# Reading a nanobody interface on FlgA

An arginine on a loop of the target offered the starting nanobody both hydrogen bonds and a long side chain to lean against. That target was FlgA, the flagellar basal body P-ring formation protein from Ignavibacteriota. Every structure and binding effect I describe here was computed, and none was measured.

The target sequence: MICLLSILIGFFTVQNNSLDLQLKKHLNAQFSDYAKYEYQIVQAPRSYSRIEINSEKKSRLSKNYLYVPVKIYDSKKILSLSLLTLRVKLYKKVMVATKDISRSEILNTAFFEEKLDDVSMYEGRTVSSENDLRNLRSRVLIKSGSILTVDAIEPVPVIFKGDKVTLHTGKTGVDVAVDVIARQDGCVGDVISVYSSGSKLFKGKIIDKTTIKLVE

The starting nanobody: EVQLVESGGGVVQPGGSLRLSCAASGFAFFLYNFYWYRQAAGIERELIASITNNGRTKYVDSVKGRFTISRDNSENTMYLQMNSLRAEDTGLYYCTASLRTPGGSEDDDDHDYWGQGTLVTVSS

Computed backbone of the complex, before any changes:
């Protein structure tokens, strides 16, 4: 009984250490953009004498599960292809809202608390304190306690629908400036519709809060 | 003021490598999707690679496996690593940016911001 248990413990320890080393190498490379990661093998091949990661195939991440292709060899050294399934936690610094933030509310870093948290379910869409929140507003209601994502935020427009702006044509060797009314909100670089007092429509690329340049 | 400034172009022999950079300023880089276009002489410019704000990439078949688009949000810079260059890769390379994917077609030339381009010449 004690000898069999000791042999089993030794066998499992050797197998786990070798696979764990291979996995750490593989995961360190794959998750190098994360502050840290954790993993747990949740499914593995049932019997083998040797296992190695199949570096010829890509591991696939689906939410918090990573599917790692492996090569396994039986006691007769016959190769089979198989799969490890890992449950993972992937950690990054994120911003967590400390209050409800209304749609179109201008963002302030004081509305958020930075945390290191598991982001495996967010598909790389989280925001950190290194991201500049100046001149950004919410697109939606952001509930207190939620992690800030890029989907929930947008730039504050520099021109709003109804604003008076100057359209510069630059055609035919003469730069003609015409006062027009914006039909859309827009940021610098956006092409928006505008109209003159005569109701003629133009498209213009936003240069700054008062200036657009005619586009055809 | 938004600027996209390409760099890293030059003359290289077939089979060689170049790394293009697109430095961005004047906007919230991390919210934007980025694109590389190339234009050979006498040909319409073509979309060759894209990267979304969360890092998903797409490539046209002619560059797939040879080119790699990437982004560094902390440096506000997008990159195009070009390996195994061929003569048909010669052209002017533009970076572009759009807030969110344009409706219905990433092949359209109607992006929010455009760079001036950097020249890549592949010749013996």
């Amino acid at each position: 009984m004690i000898c069999l248990l000791s042999i089993l413990i030794g066998f499992f320890t050797v197998q786990n250490n070798s696979l764990d080393l291979q996995l750490k190498k593989h995961l360190n490379a794959q998750f190098s953009d994360y502050a840290k990661y954790e993993y747990q093998i949740v499914q593995a091949p049932r019997s083998y004498s040797r296992i190695e990661i199949n570096s010829e195939k890509k591991s696939r991440l689906s939410k918090n599960y990573l599917y790692v292709p492996v090569k396994i060899y039986d006691s007769k050294k016959i190769l089979s292809l198989s799969l490890l399934t890992l449950r993972v936690k992937l950690y990054k610094k994120v911003m967590v809202a400390t209050k409800d933030i209304s749609r179109s509310e201008i963002l302030n870093t004081a509305f958020f608390e930075e945390k290191l948290d598991d982001v495996s379910m967010y598909e790389g869409r989280t925001v950190s304190s290194e991201n500049d929140l100046r001149n950004l507003r919410s697109r939606v209601l952001i509930k207190s306690g939620s992690i800030l994502t890029v989907d929930a935020i947008e730039p504050v427009p520099v021109i709003f629908k109804g604003d008076k702006v100057t359209l510069h044509t630059g055609k035919t060797g003469v730069d003609v400036a015409v006062d027009v009314i914006a039909r859309q909100d827009g940021c610098v670089g956006d092409v928006i519709s505008v109209y003159s007092s005569g109701s003629k429509l133009f498209k213009g690329k936003i240069i700054d809060k008062t200036t657009i340049k005619l586009v055809e | 003021e938004v600027q996209l400034v390409e760099s890293g172009g030059g003359v290289v022999q077939p089979g060689g490598s170049l790394r293009l950079s697109c430095a961005a300023s004047g906007f919230a880089f991390f919210l934007y999707n980025f694109y590389w276009y190339r234009q050979a002489a006498g040909i319409e410019r073509e979309l060759i690679a894209s990267i979304t704000n969360n890092g998903r990439t797409k490539y046209v078949d002619s560059v797939k496996g040879r080119f790699t688009i990437s982004r560094d949000n902390s440096e506000n810079t997008m990159y195009l690593q070009m390996n195994s260059l061929r003569a048909e890769d010669t052209g002017l390379y533009y970076c572009t940016a759009s807030l969110r994917t344009p409706g219905g077609s990433e092949d359209d030339d109607d992006h929010d911001y455009w760079g001036q381009g950097t020249l890549v010449t592949v010749s013996s």

Numbering runs sequentially along each chain and follows no antibody scheme. In the binder's CDR1, F30 and L31 shared a hydrophobic patch formed by target L136, V150 and I153. In CDR2, N53 and N54 met that arginine, R125, while R56 paired with target E123. In CDR3, L99 rested on target P155, and Y113 on target V188.

Each step mutated the best design so far, which I call the working design. Mutations always refer to the binder.

## CDR3 and the hydrophobic patch

In the first step, T101R in CDR3 seemed favorable to predicted binding. Neither threonine nor arginine held a steady contact with the target, and although binder N54 settled against target G124, the contacts did not really explain the gain. T101R entered the working design.

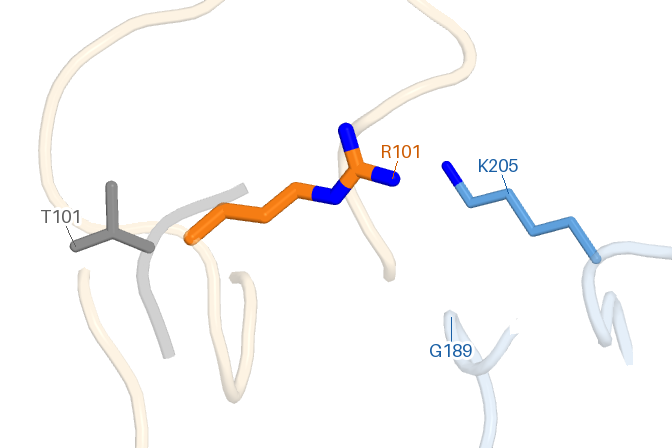
T101R near target G189 and K205, with the old binder laid onto the new pose, the old side chain in gray, the new one in orange and target residues in blue. The close-ups each come from a single predicted structure, whose polar contacts are dashed; the text follows the consensus of the predictions, so the two can differ.

Predicted affinity after D109Q, further along CDR3, stood about level with that of the working design. The aspartate had formed a salt bridge with target K213, and glutamine found no lasting partner. That bridge was apparently worth little, as is common for ion pairs open to water. D109 stayed.

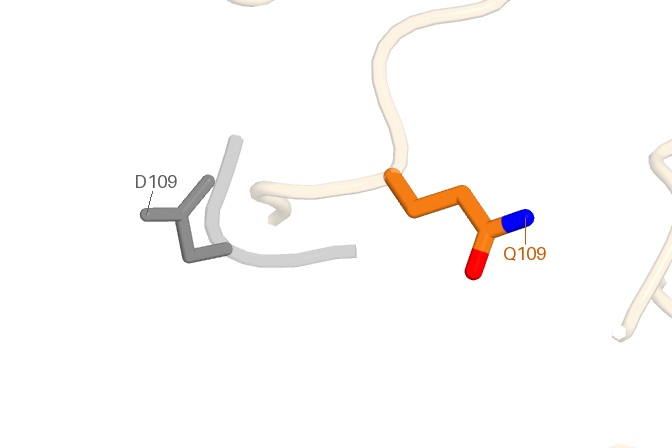
D109Q, with the old binder laid onto the new pose and no target residue close enough to draw.

For modelled binding, F30I+R100W, in CDR1 and CDR3, was inconsequential. Isoleucine kept target V127 and N131 but no longer reached L136, V150 or I153. Tryptophan gave up salt bridges to target E154 and D190 and only grazed R139, while binder R101 took over the D190 bridge. A loss may have cancelled a gain, but the step could not separate the mutations. Neither was kept.

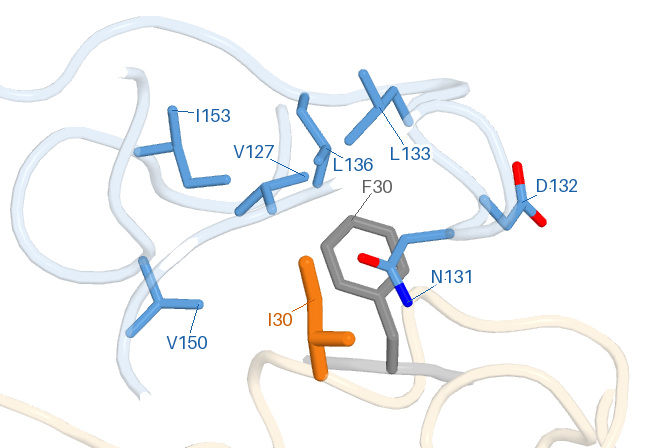
F30I among target V127, N131, L136, V150 and I153.

Next came Y113W at the end of CDR3: a probable impairment, by the prediction. Both rings lay against target V188, so the contacts offered no clear cause. Perhaps the larger indole fitted that small surface less comfortably. The working design kept its tyrosine.

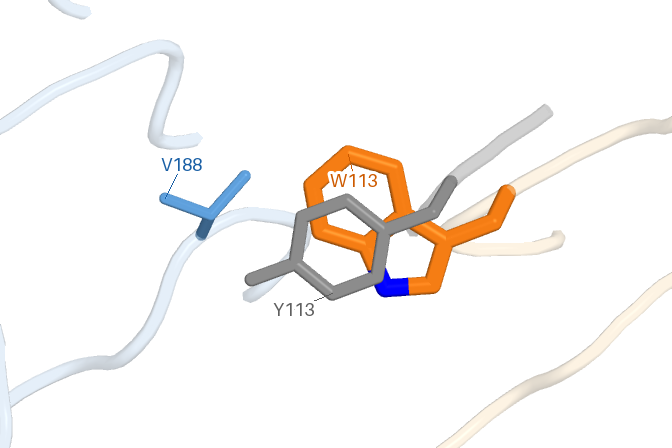
Y113W beside target V188.

With the working design as the baseline, G104R in the middle of CDR3 raised predicted affinity. Neither residue touched the target consistently, but their neighbors rearranged. Binder R100 traded target D190 for D151 and escaped the like charge of R139. Binder R101 paired with target D190 and hydrogen-bonded to the V188 backbone. I inferred that replacing a flexible glycine helped position the loop. G104R was carried forward.

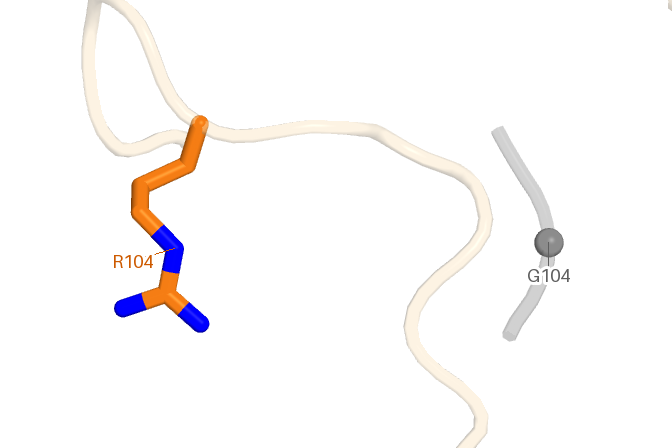
G104R, with the old binder laid onto the new pose and no target residue near enough to show.

Here was my read on Y113R in CDR3: probably a loss in affinity, as computed. Arginine only brushed target V188, where the ring had rested. Binder R101 also lost its hydrogen bond to that valine's backbone, and binder D110 lost its backbone hydrogen bond and packing with target K205. A charged chain seemed a poor substitute for a flat ring here, and the mutation was dropped.

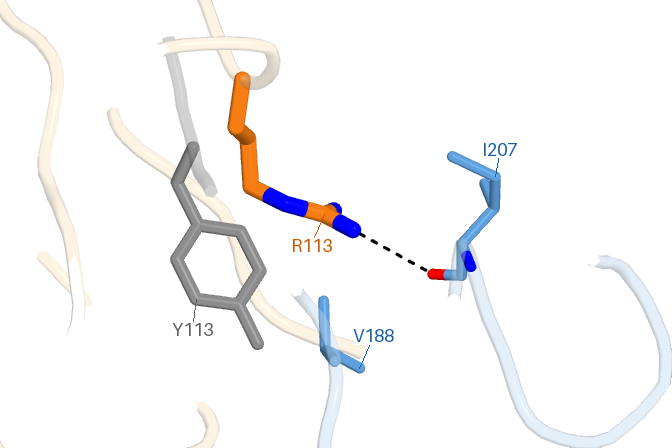
Y113R with target V188 and I207.

## CDR1, CDR2 and the flanks of CDR3

F30Q+N54Y, in CDR1 and CDR2, seemed strongly unfavorable to predicted binding. The variant could not be placed reliably on the target, so there were no new contacts to trust. Previously, F30 had covered the hydrophobic patch, and N54 had hydrogen-bonded to the backbone of target E123 while touching G124. Either mutation could have been responsible, and both were discarded.

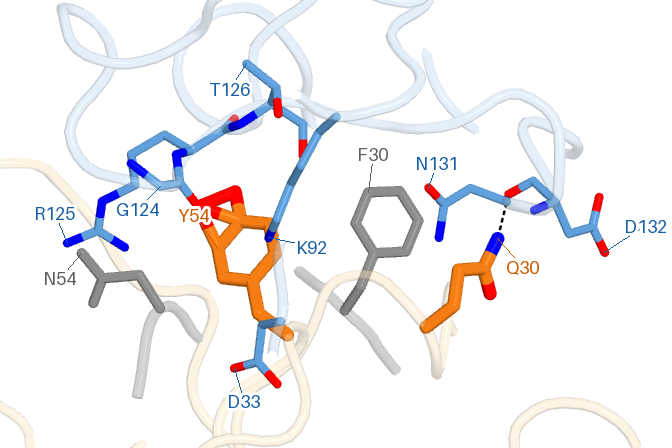
F30Q+N54Y with target residues including G124, R125, T126, N131 and D132.

Predicted affinity after R100W+Y113F, both in CDR3, stood above that of the working design. In place of a salt bridge to target D151, tryptophan spread its ring across R125, V150 and D151. Phenylalanine kept the contact with target V188 without tyrosine's hydroxyl. Binder N53 and N54 gained hydrogen bonds to target R125, and binder L99 reached target C187, although binder R101 lost its backbone hydrogen bond to V188.

The broader packing was a plausible explanation, but neither mutation was tested alone, and the same tryptophan had made little contact alongside F30I. Both joined the working design.

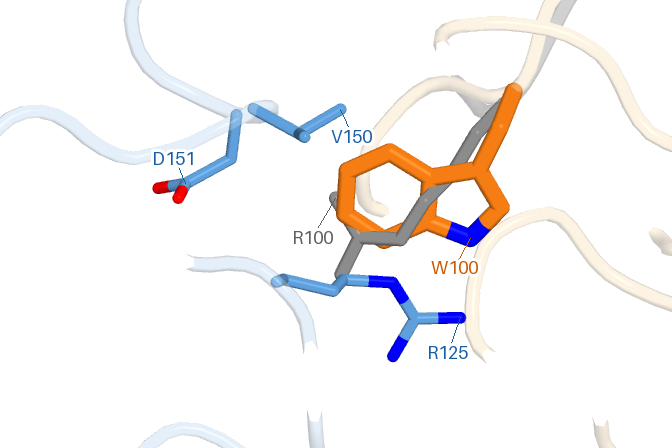
R100W with target R125, V150 and D151.

For modelled binding, F30Q alone in CDR1 was severely harmful. The phenyl ring had touched target V127, N131, L136, V150 and I153, whereas glutamine left no dependable binding arrangement. A polar amide presumably gained little by leaving water for that largely greasy surface. F30Q thus needed no help from N54Y to do large damage, and F30 stayed.

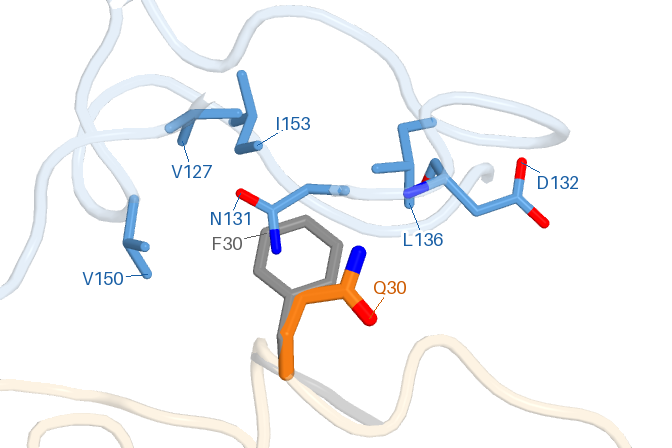
F30Q laid onto the earlier design's pose, near target V127, N131, L136, V150 and I153.

Then F30R at the same position: a probable impairment, and a large one in the prediction. Again the ring's contacts gave way to an uncertain placement. Arginine had ample length, but burying its charge among leucine, valine and isoleucine was likely costly. It was set aside.

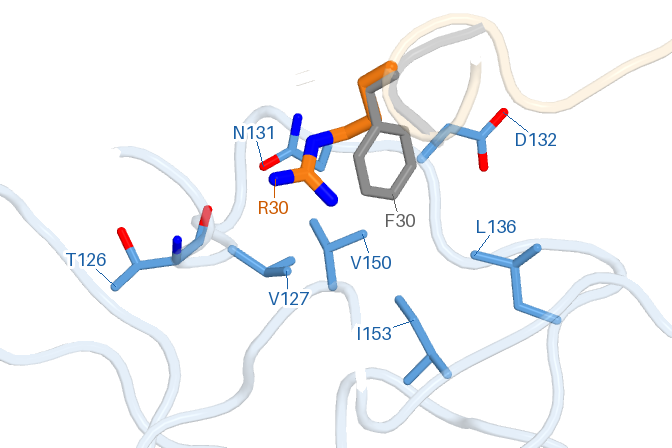
F30R laid onto the earlier design's pose, near target V127, D132, L136, V150 and I153.

Against the working design, L99V+F113N, at opposite ends of CDR3, sharply lowered predicted affinity. The shorter valine still met target P155 but fell short of C187, and asparagine let go of target V188. Both removed nonpolar contact, so I could not divide the blame. Neither was retained.

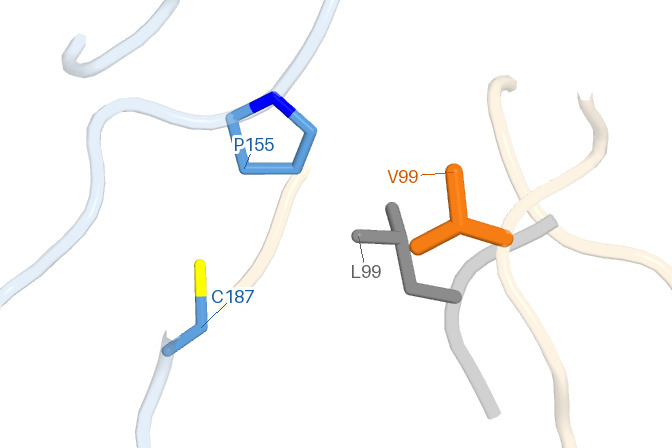
L99V with target P155 and C187.

My read on F30E+D112T, in CDR1 and CDR3: probably a large loss in computed affinity. F30 had occupied the hydrophobic patch and D112 had leaned on target V188, but the variant had no reliable docked position. A carboxylate on that patch was the natural suspect, given F30Q and F30R, although D112T was never isolated. The working design was unchanged.

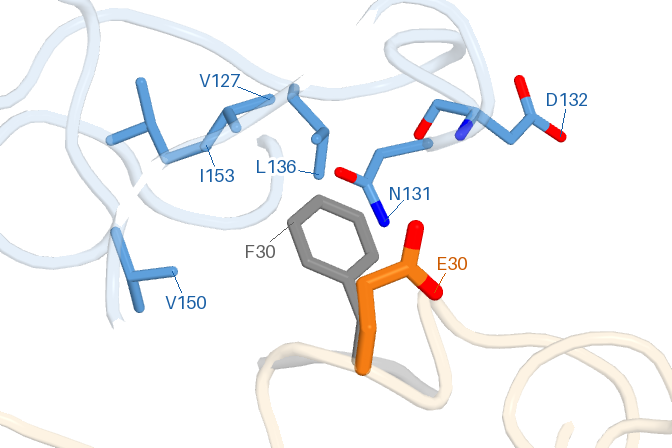
F30E laid onto the earlier design's pose, near target V127, N131, L136, V150 and I153.

## The charged stretch of CDR3

Placed in the working design, R101L seemed unfavorable to predicted binding. By now the arginine bridged target E154 and D190, despite the like charge of nearby R139. Leucine merely skimmed R139, and the bridges from binder R104 to target D190 and binder D108 to target K205 also disappeared. The attraction to those acids apparently outweighed the repulsion, and R101 stayed.

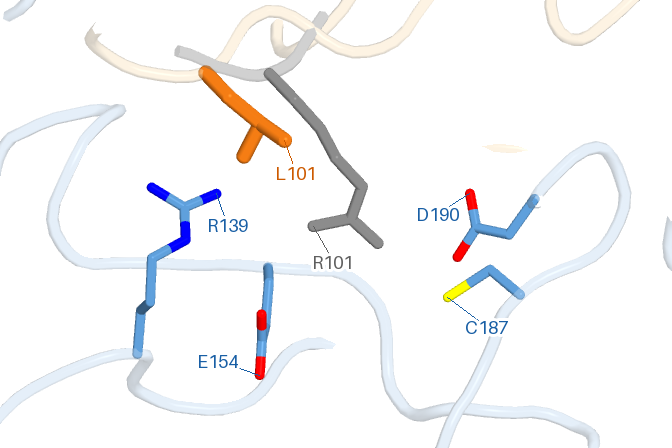
R101L with target R139, E154, C187 and D190.

Expected affinity after R104L stood roughly level with that of the working design. R104 had come to pair with target D190, while leucine made no steady contact. Binder R101 shifted from target E154 toward G189 and the V188 backbone. The charge at 104 therefore looked dispensable, which fitted the idea that G104R had helped by removing glycine. The working design kept R104.

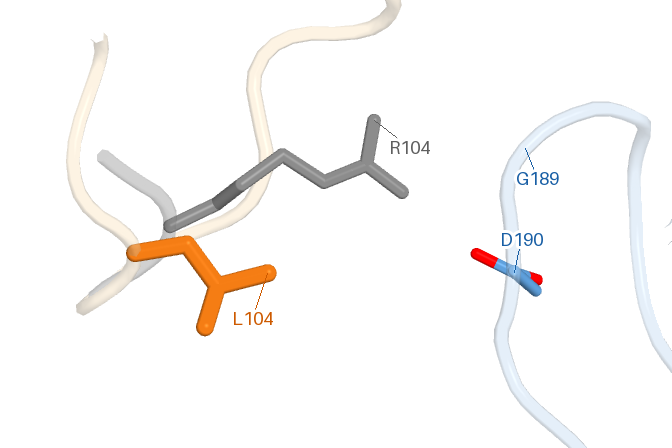
R104L with target G189 and D190.

## CDR1 beside target P155

For predicted binding, Y32V was very harmful. Tyrosine had only grazed target P155 and valine held no contact, so direct packing hardly explained the size of the loss. Elsewhere, binder N54 lost its hydrogen bond to target R125, and binder L99 and R101 parted from target C187 and E154, respectively. The ring may have braced the neighboring loops. Y32 stayed.

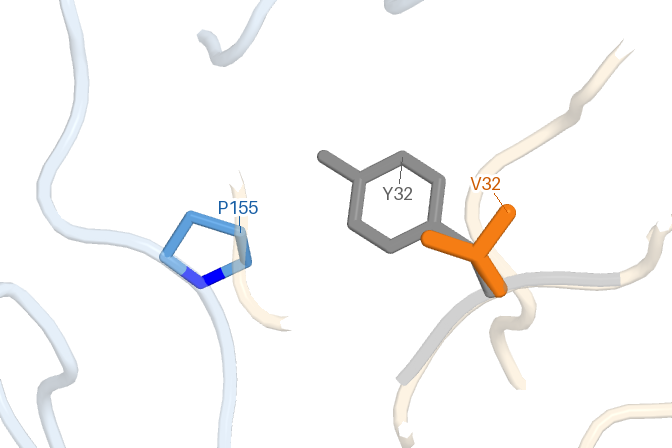
Y32V beside target P155.

L31W, one position along CDR1: a probable impairment, predicted to be severe. Leucine had nestled among target L136, V150, I153, E154 and P155, and with tryptophan no trustworthy complex emerged. Since both are hydrophobic, I suspected that size and shape were the problem. L31 was retained.

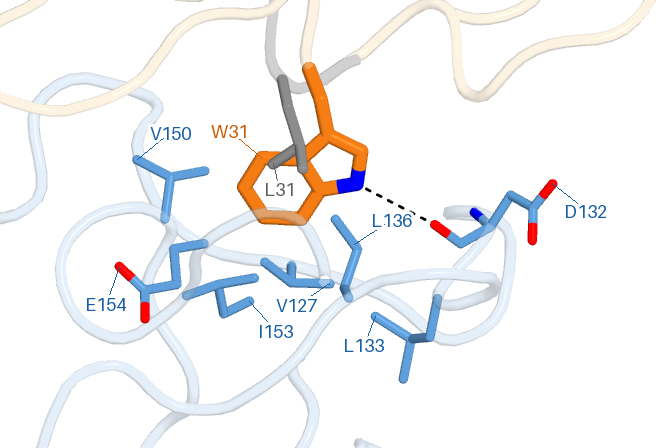
L31W among target V127, L136, V150, I153 and E154.

## The whole interface

The best design in the series carried R100W+T101R+G104R+Y113F. It ranked far above the start in predicted binding, and its interface was modelled with confidence.

Its sequence: EVQLVESGGGVVQPGGSLRLSCAASGFAFFLYNFYWYRQAAGIERELIASITNNGRTKYVDSVKGRFTISRDNSENTMYLQMNSLRAEDTGLYYCTASLWRPGRSEDDDDHDFWGQGTLVTVSS

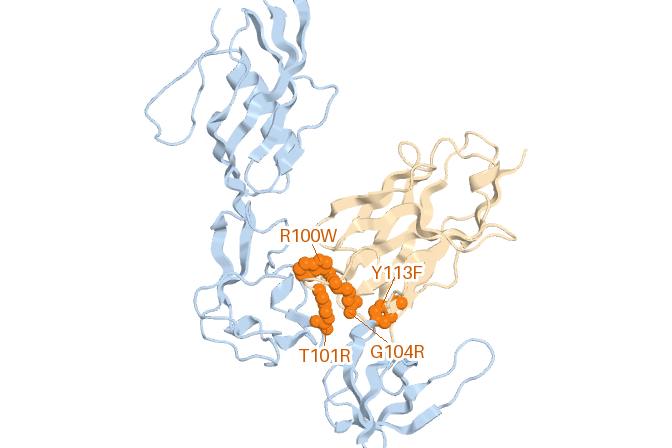
The whole final complex, with the target in pale blue, the binder in pale orange and side chains that differ from the start as orange spheres.

So what did FlgA want from a binder? On the patch around target L136, V150 and I153, the predictions favored hydrophobic side chains of suitable size: phenylalanine at binder position 30 and leucine at 31, with tyrosine at 32 as a likely support. In CDR2, asparagines at 53 and 54 supplied hydrogen bonds around target R125, though neither was varied alone.

In CDR3, the predictions favored a positive charge at 101, facing target E154 and D190, and arginine or leucine in place of glycine at 104. They also favored tryptophan at 100 together with phenylalanine at 113, in a design that kept leucine at 99 against target P155 and C187.

They argued against polar or charged residues at 30, tryptophan's bulk at 31, valine at 32 and leucine at 101. At 113, opposite target V188, they disfavored tryptophan and arginine, as well as asparagine combined with a shorter side chain at 99.